The target is a gamma-glutamylcyclotransferase AIG2-like domain-containing protein from Deinococcus: MMDLPAYVFVYGTLKPGYRNYPVALKAGPHDVVGRATLKGFTMFGLSPEFYPGITEGDGVIEGVVLKYHDMDTALPILDELEELHLDPPGYRRDVLTVHLEDGSLLDCIVYIYIRQSRLQQAGIYSIPTGVWQED

The starting binder is an 83-residue minibinder: GFKLRREGDYSILRYKENGEWKEIKLYRQDAISQLIYLLMKEKGITPKELYGGKIEEILKALKEILDEEDYKIAERILSRAPR

Folding the sequences together gives this model.
């Protein structure tokens, strides 16, 4: 039944206090575990959408780990936001290891940008810090 | 101006740049995203200004260019922020 972790690593608009955190709340009850980093990825932003994506690379991504009380219920709602149902989809879901602030490791669900045709268009900008900010 | 037509799962975006027509073929959602980007550049609207109150200006311009189905996609792009 439970093949996926209860944790999701959010690095963009789903972070607490960010534009789409209400969707994380709609997905169900969760704990905010804390800040974390994901190594081996690079971050970019999309204009006009004004949200980030990450792809495999040499960078470090800063984000927040959420622990859902019932990930099986939460996951379809999170997937819908990430438009996994679109053809072609924008993001894929993966399970990756993140580093918590205390140095411990945690396996988390992470949404990875996969829409290559969009990445070749204008309006893509690098975020070399790996930190998404909305102001 | 701008013109967009659908061909199956793709769209053809036509626009004039420096007196010459340009065409780009993209997946339907990507073509609409590109159109929005180009409109923002033409109007001098940054992403911060867009979500700080100028979204209606862009939507009004899009309504003159897009059919009803494509306009709904544009509204979703602008009102939704995937991760």

The site includes a target loop and strand running from S47 to F50, a stretch from R115 to G123, and nearby P88. The binder meets it mainly with helices 1 and 2 and strand 3. Every structure and outcome here is a computed prediction, and none comes from an experiment. Each design is compared with the parent sequence, the best one so far.

The first design is A81->F, at a binder loop alanine that only grazes target R19. It ranks lower, and the model cannot place it with confidence, so the ring's contacts are unknown.

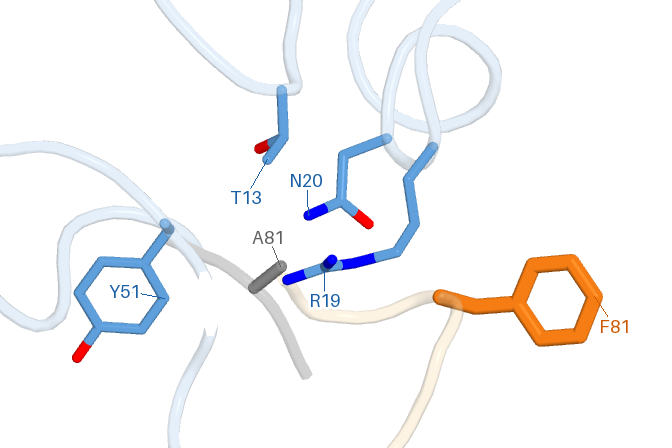
A81->F is overlaid on the parent pose near target R19 and N20, with the old side chain gray, the new one orange and target residues blue. The close-ups each come from a single predicted structure, whose polar contacts are dashed; only those that persist from model to model count as bonds in the text.

S33->Y replaces a helix 1 serine that hydrogen-bonds to target E49. This design is predicted to bind more weakly, and no reliable pose emerges. Tyrosine also has a hydroxyl, but probably holds it too far out to make the same bond.

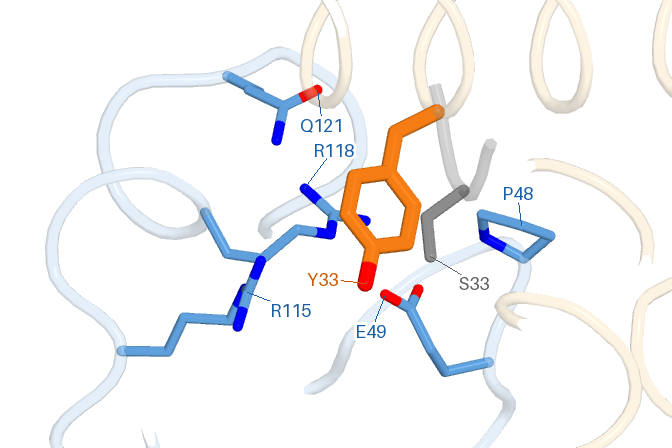
S33->Y is shown with target P48, E49 and R115.

A81->Y returns to the alanine beside target R19. The result is a predicted loss, again with uncertain placement. Both aromatics fare poorly, which suggests that a bulky ring does not suit this position.

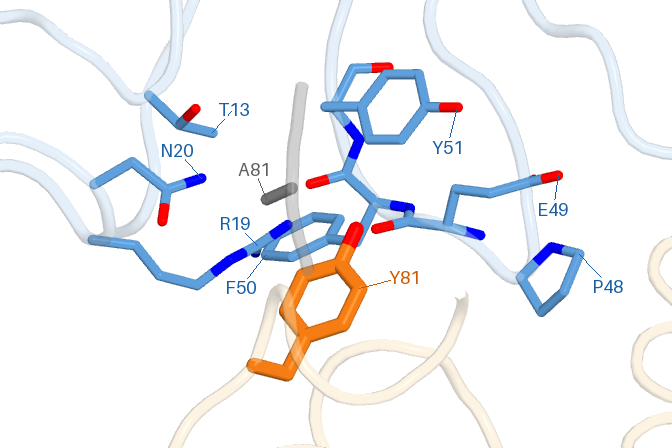
A81->Y is overlaid on the parent pose near target R19, N20 and Y51.

R83->M changes the binder's last residue, which has no lasting contact with the target. By the model, it is less likely to bind. There is no dependable pose, and the contacts offer no explanation.

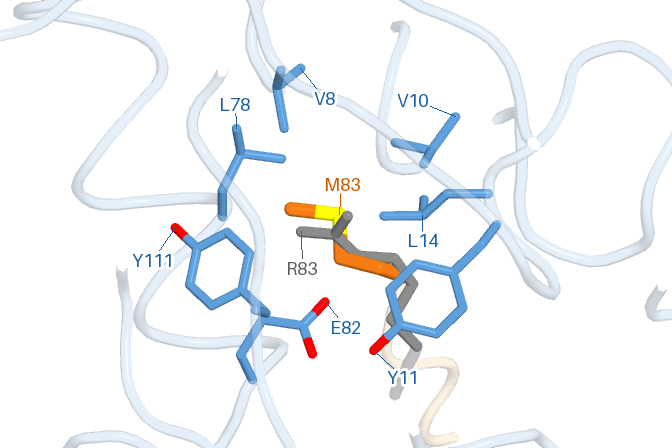
R83->M is shown with target Y11, L14 and E82.

P47->M replaces a helix 2 proline that rests against target F50. The predicted gain is large, and this becomes the parent sequence. Methionine keeps F50 and also reaches target S47, P48 and Y125, while binder R83 picks up target Y51. A long, flexible, nonpolar side chain probably fills space that proline cannot reach.

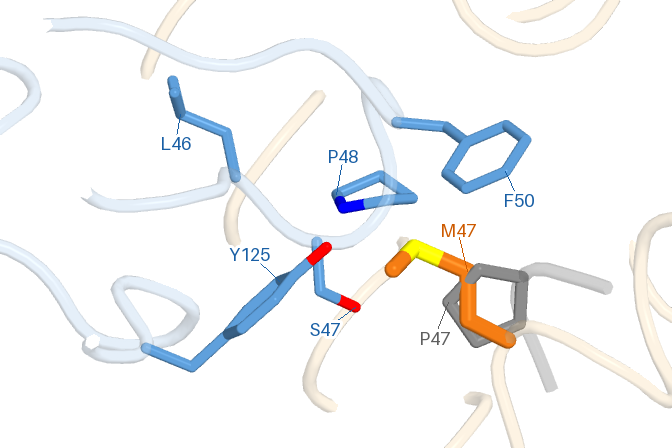
P47->M is shown with target S47, P48, F50 and Y125.

The next design combines I24->Y, Q34->Y and Y37->H. In the parent sequence, I24 on strand 3 brushes target Q121. On helix 1, Q34 hydrogen-bonds to the backbone of target A122, and Y37 lies against target S47, A122 and G123. The combination ranks lower. Y24 makes no steady contact, Y34 touches A122 without the hydrogen bond, and H37 keeps only A122. Binder R80 also loses target R19. The thinner contact may explain the loss, but no single replacement can be blamed.

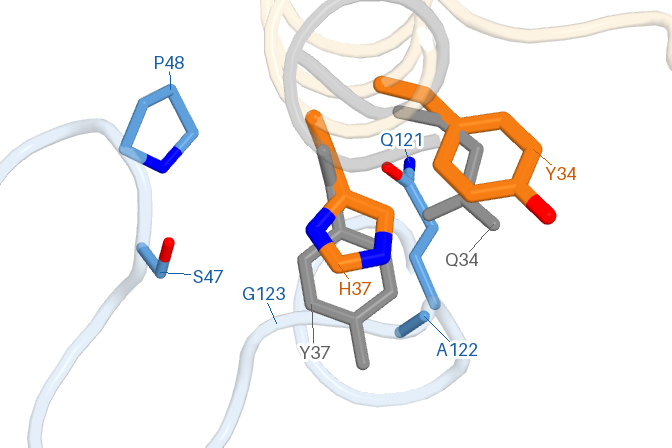
Q34->Y and Y37->H are shown with target S47, Q121, A122 and G123.

Y37->L changes only the tyrosine covering target S47, A122 and G123. Predicted binding is about the same, so Y37 stays. Leucine keeps S47 and A122 and trades G123 for P48, while other contacts come and go. An aromatic ring seems unnecessary here if another sizeable nonpolar group covers the surface.

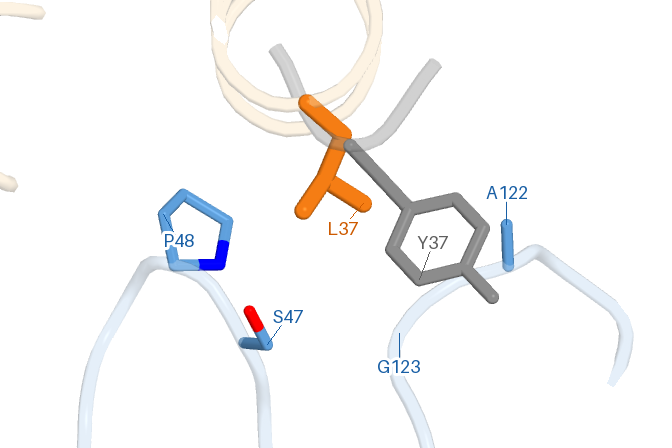
Y37->L is shown with target S47, P48, A122 and G123.

Y51->W acts on helix 2, where the binder's tyrosine hydrogen-bonds to the backbone of target P48 and leans on F50. This design is predicted to bind more tightly and is carried forward. Tryptophan retains both interactions and adds contact with target E49, although binder R80 and R83 lose their contacts. The indole likely helps by offering a broader surface while still donating a hydrogen bond.

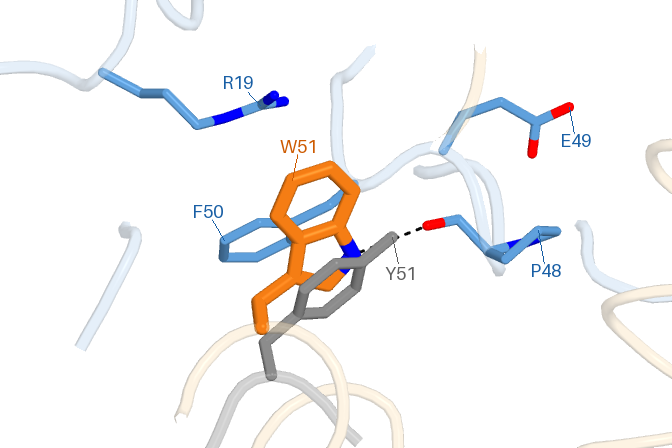
Y51->W is shown with target P48, E49 and F50.

D30->I, R76->E and L78->M come together. D30, on helix 1, forms a salt bridge with target R115, hydrogen-bonds to S117 and touches R118. On helix 4, R76 has no steady partner and L78 skims target P48. The design ranks far lower and has no trustworthy pose. Losing the negative charge beside two arginines is a plausible cause, though the other replacements may contribute.

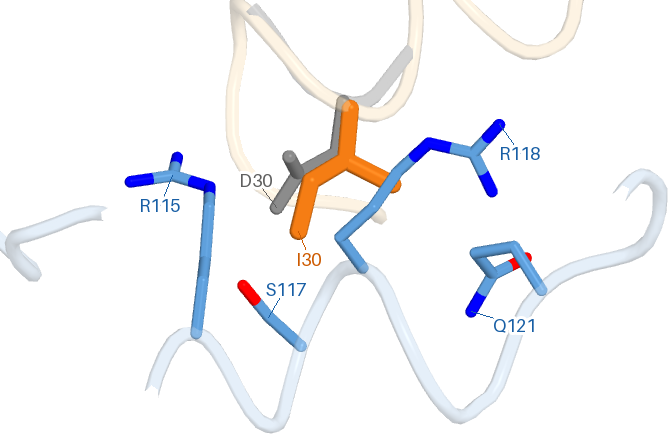
D30->I is overlaid on the parent pose near target R115, S117 and R118.

Another design joins D9->K, Q34->V and R80->Y. The loop residue D9 has no steady contact, though it began near the like-charged target D87. Q34 bonds to the backbone of target A122, and R80, in a loop, lightly touches target R19 and N20. The design ranks higher, and all three replacements enter the parent sequence. K9 still has no partner, V34 sits against target Q121, and Y80 against R19. Binder I77 and L78 settle onto target E49 and P48, while target S117 exchanges binder Y27 and D30 for L26. Better packing and less repulsion between like charges may both help, but the credit cannot be divided.

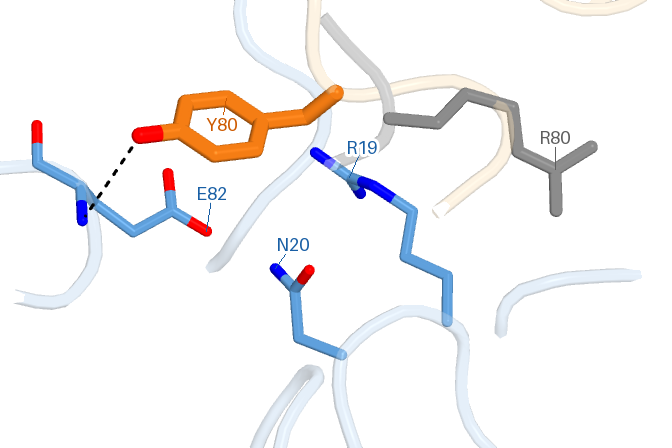
R80->Y is shown with target R19, N20 and E82.

Y27->K replaces a strand 3 tyrosine lying against target P88 and R115. The model finds it much less likely to bind. Lysine only grazes target D87, P88 and R115, and several neighboring contacts rearrange. A flat ring suits proline and arginine surfaces, whereas lysine probably covers them poorly and brings a positive charge close to R115.

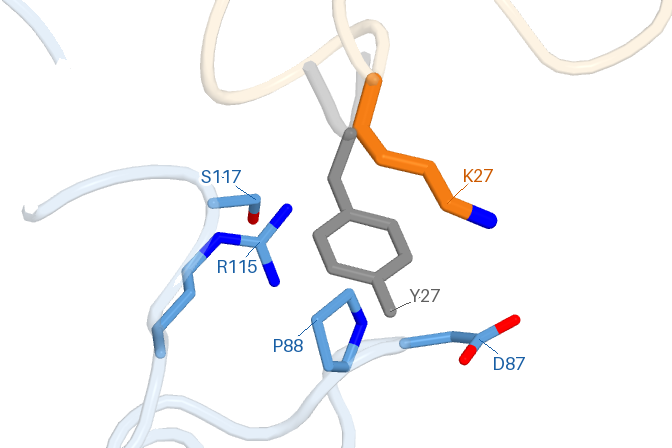
Y27->K is shown with target D87, P88 and R115.

V34->E changes the valine beside target Q121. A large predicted loss follows. Yet glutamate keeps that contact and adds a hydrogen bond to Q121, and binder D30 gains hydrogen bonds too. The contacts do not explain the result. One possibility is that stripping water from the new charge costs more than the bonds repay.

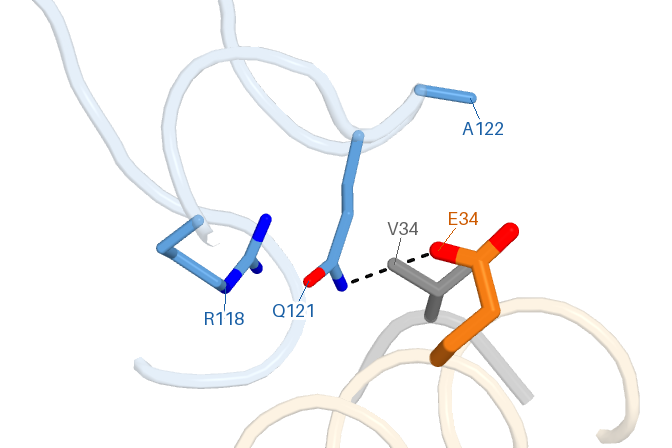
V34->E is shown with target R118, Q121 and A122.

Y27->K appears again, with Q29->F and M40->G on helix 1. Y27 contacts target P88 and R115, Q29 touches L86, and M40 touches P48. This design ranks far lower, and its placement is uncertain. Y27->K is very costly even alone, so little can be learned about the other two, although glycine removes a side chain and tends to destabilize helices.

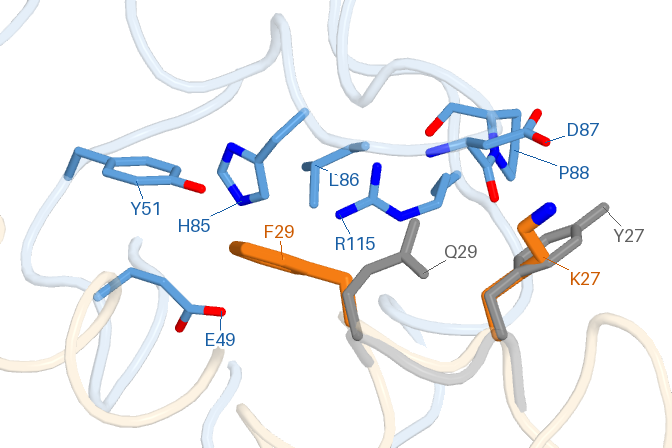
Y27->K and Q29->F are overlaid on the parent pose near target L86, P88 and R115.

Y80->W enlarges the ring resting on target R19. The prediction is essentially unchanged, and Y80 is kept. Tryptophan leaves R19 and only brushes target N20, which suggests that the R19 contact contributes little.

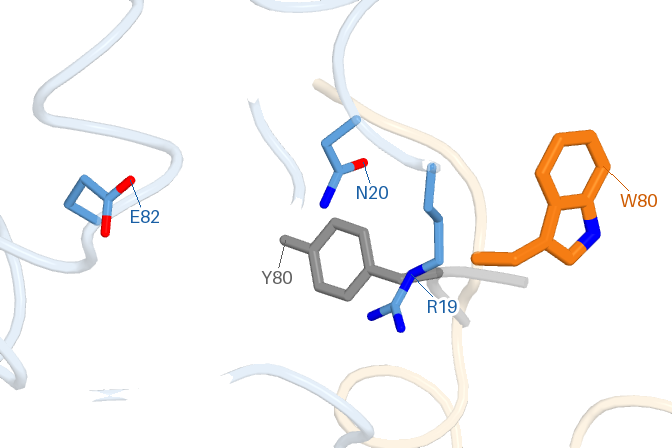
Y80->W is shown with target R19 and N20.

D30->G removes the side chain that pairs with target R115 and touches R118. Binding is predicted to be much weaker. The binder adopts a different pose, with G30 just reaching target E83. The salt bridge may help set the binder's orientation, though glycine could also loosen helix 1.

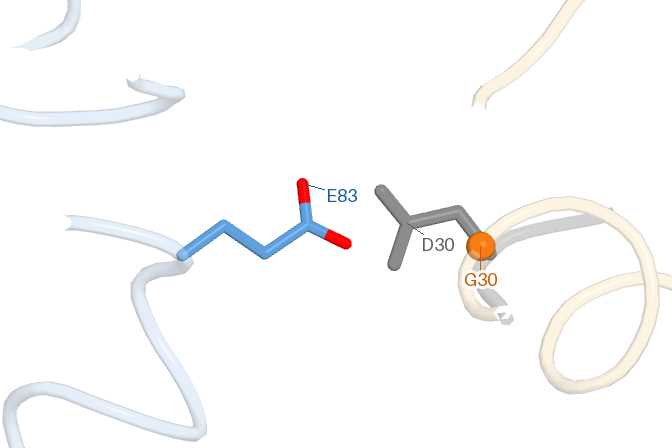
D30->G is shown near target E83, with the parent binder overlaid on the new pose.

D30->W puts a large ring in place of that aspartate beside target R115 and R118. It ranks far lower, with no credible pose. Small and large uncharged residues both fare badly, pointing to the carboxylate as the likely requirement.

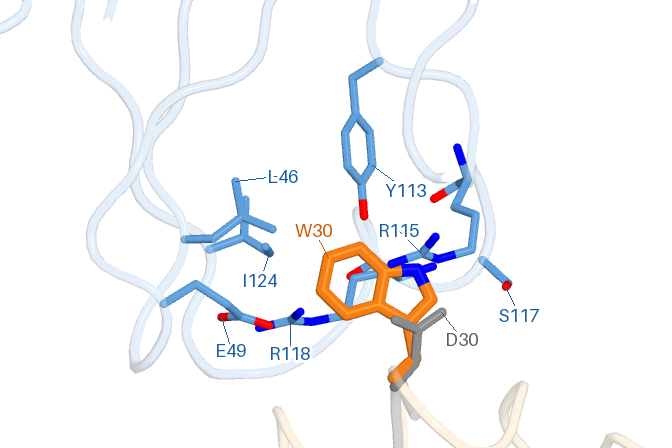
D30->W is overlaid on the parent pose near target R115, S117 and R118.

M47->F replaces the methionine spanning target S47, F50 and Y125. It is less likely to bind, by the model. Phenylalanine touches target S47, P48 and F50 but misses Y125. Binder M40 and W51 each lose a contact, while D30 gains a salt bridge to target R118 and the backbone of Y80 bonds to R19. Like proline, the rigid ring seems unable to match methionine's reach to Y125.

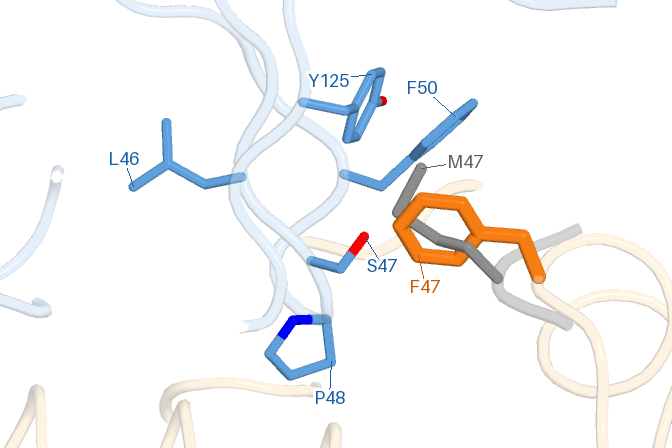
M47->F is shown with target S47, P48, F50 and Y125.

L26->Y, W51->A and L78->F are made together. L26, on strand 3, contacts target S117 and Q121, W51 engages P48, E49 and F50, and L78 touches P48. The predicted loss is large, and the model settles on no convincing pose. Alanine can supply neither the indole's surface nor its hydrogen bond, a likely cause, but the two added rings may also matter.

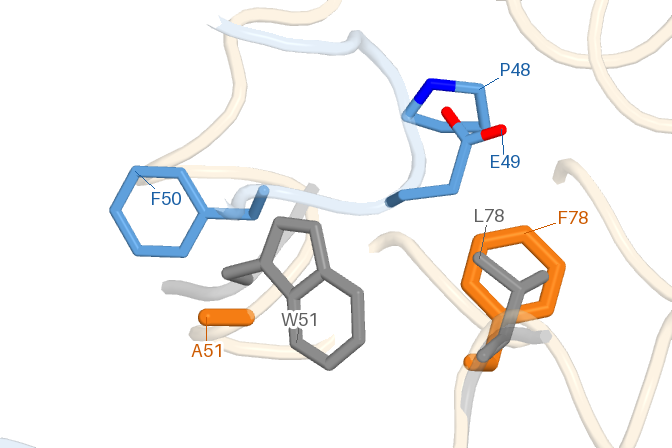
W51->A and L78->F are shown with target P48, E49 and F50.

The best design overall carries D9->K, Q34->V, P47->M, Y51->W and R80->Y. It ranks far higher than the start, and its interface is modelled with confidence.

Its sequence is: GFKLRREGKYSILRYKENGEWKEIKLYRQDAISVLIYLLMKEKGITMKELWGGKIEEILKALKEILDEEDYKIAERILSYAPR

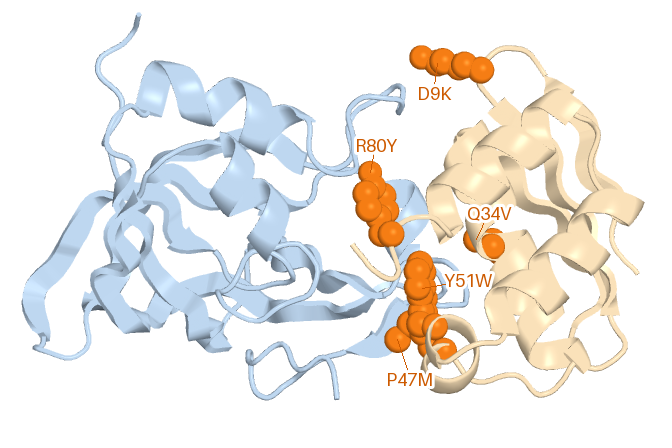
The final complex has the target in pale blue, the binder in pale orange and the changed side chains as orange spheres.

The predictions favor a binder that holds two patches of this target. Around target S47 to F50, they favor flexible, nonpolar M47 reaching to Y125, broad W51 donating a hydrogen bond to the P48 backbone, and small, polar S33 bonding to E49. Binder I36, M40 and L78 surround target P48, though none is tested alone. Around target R115, they favor negatively charged D30 for the salt bridge and aromatic Y27 against P88. Binder position 34 does well with valine beside target Q121, while position 37 accepts tyrosine or leucine and position 80 tyrosine or tryptophan.

The predictions argue against removing the charge at binder position 30, placing lysine at 27 or glutamate at 34, putting methionine at 83, and adding the aromatic rings tried at 33, 47 and 81.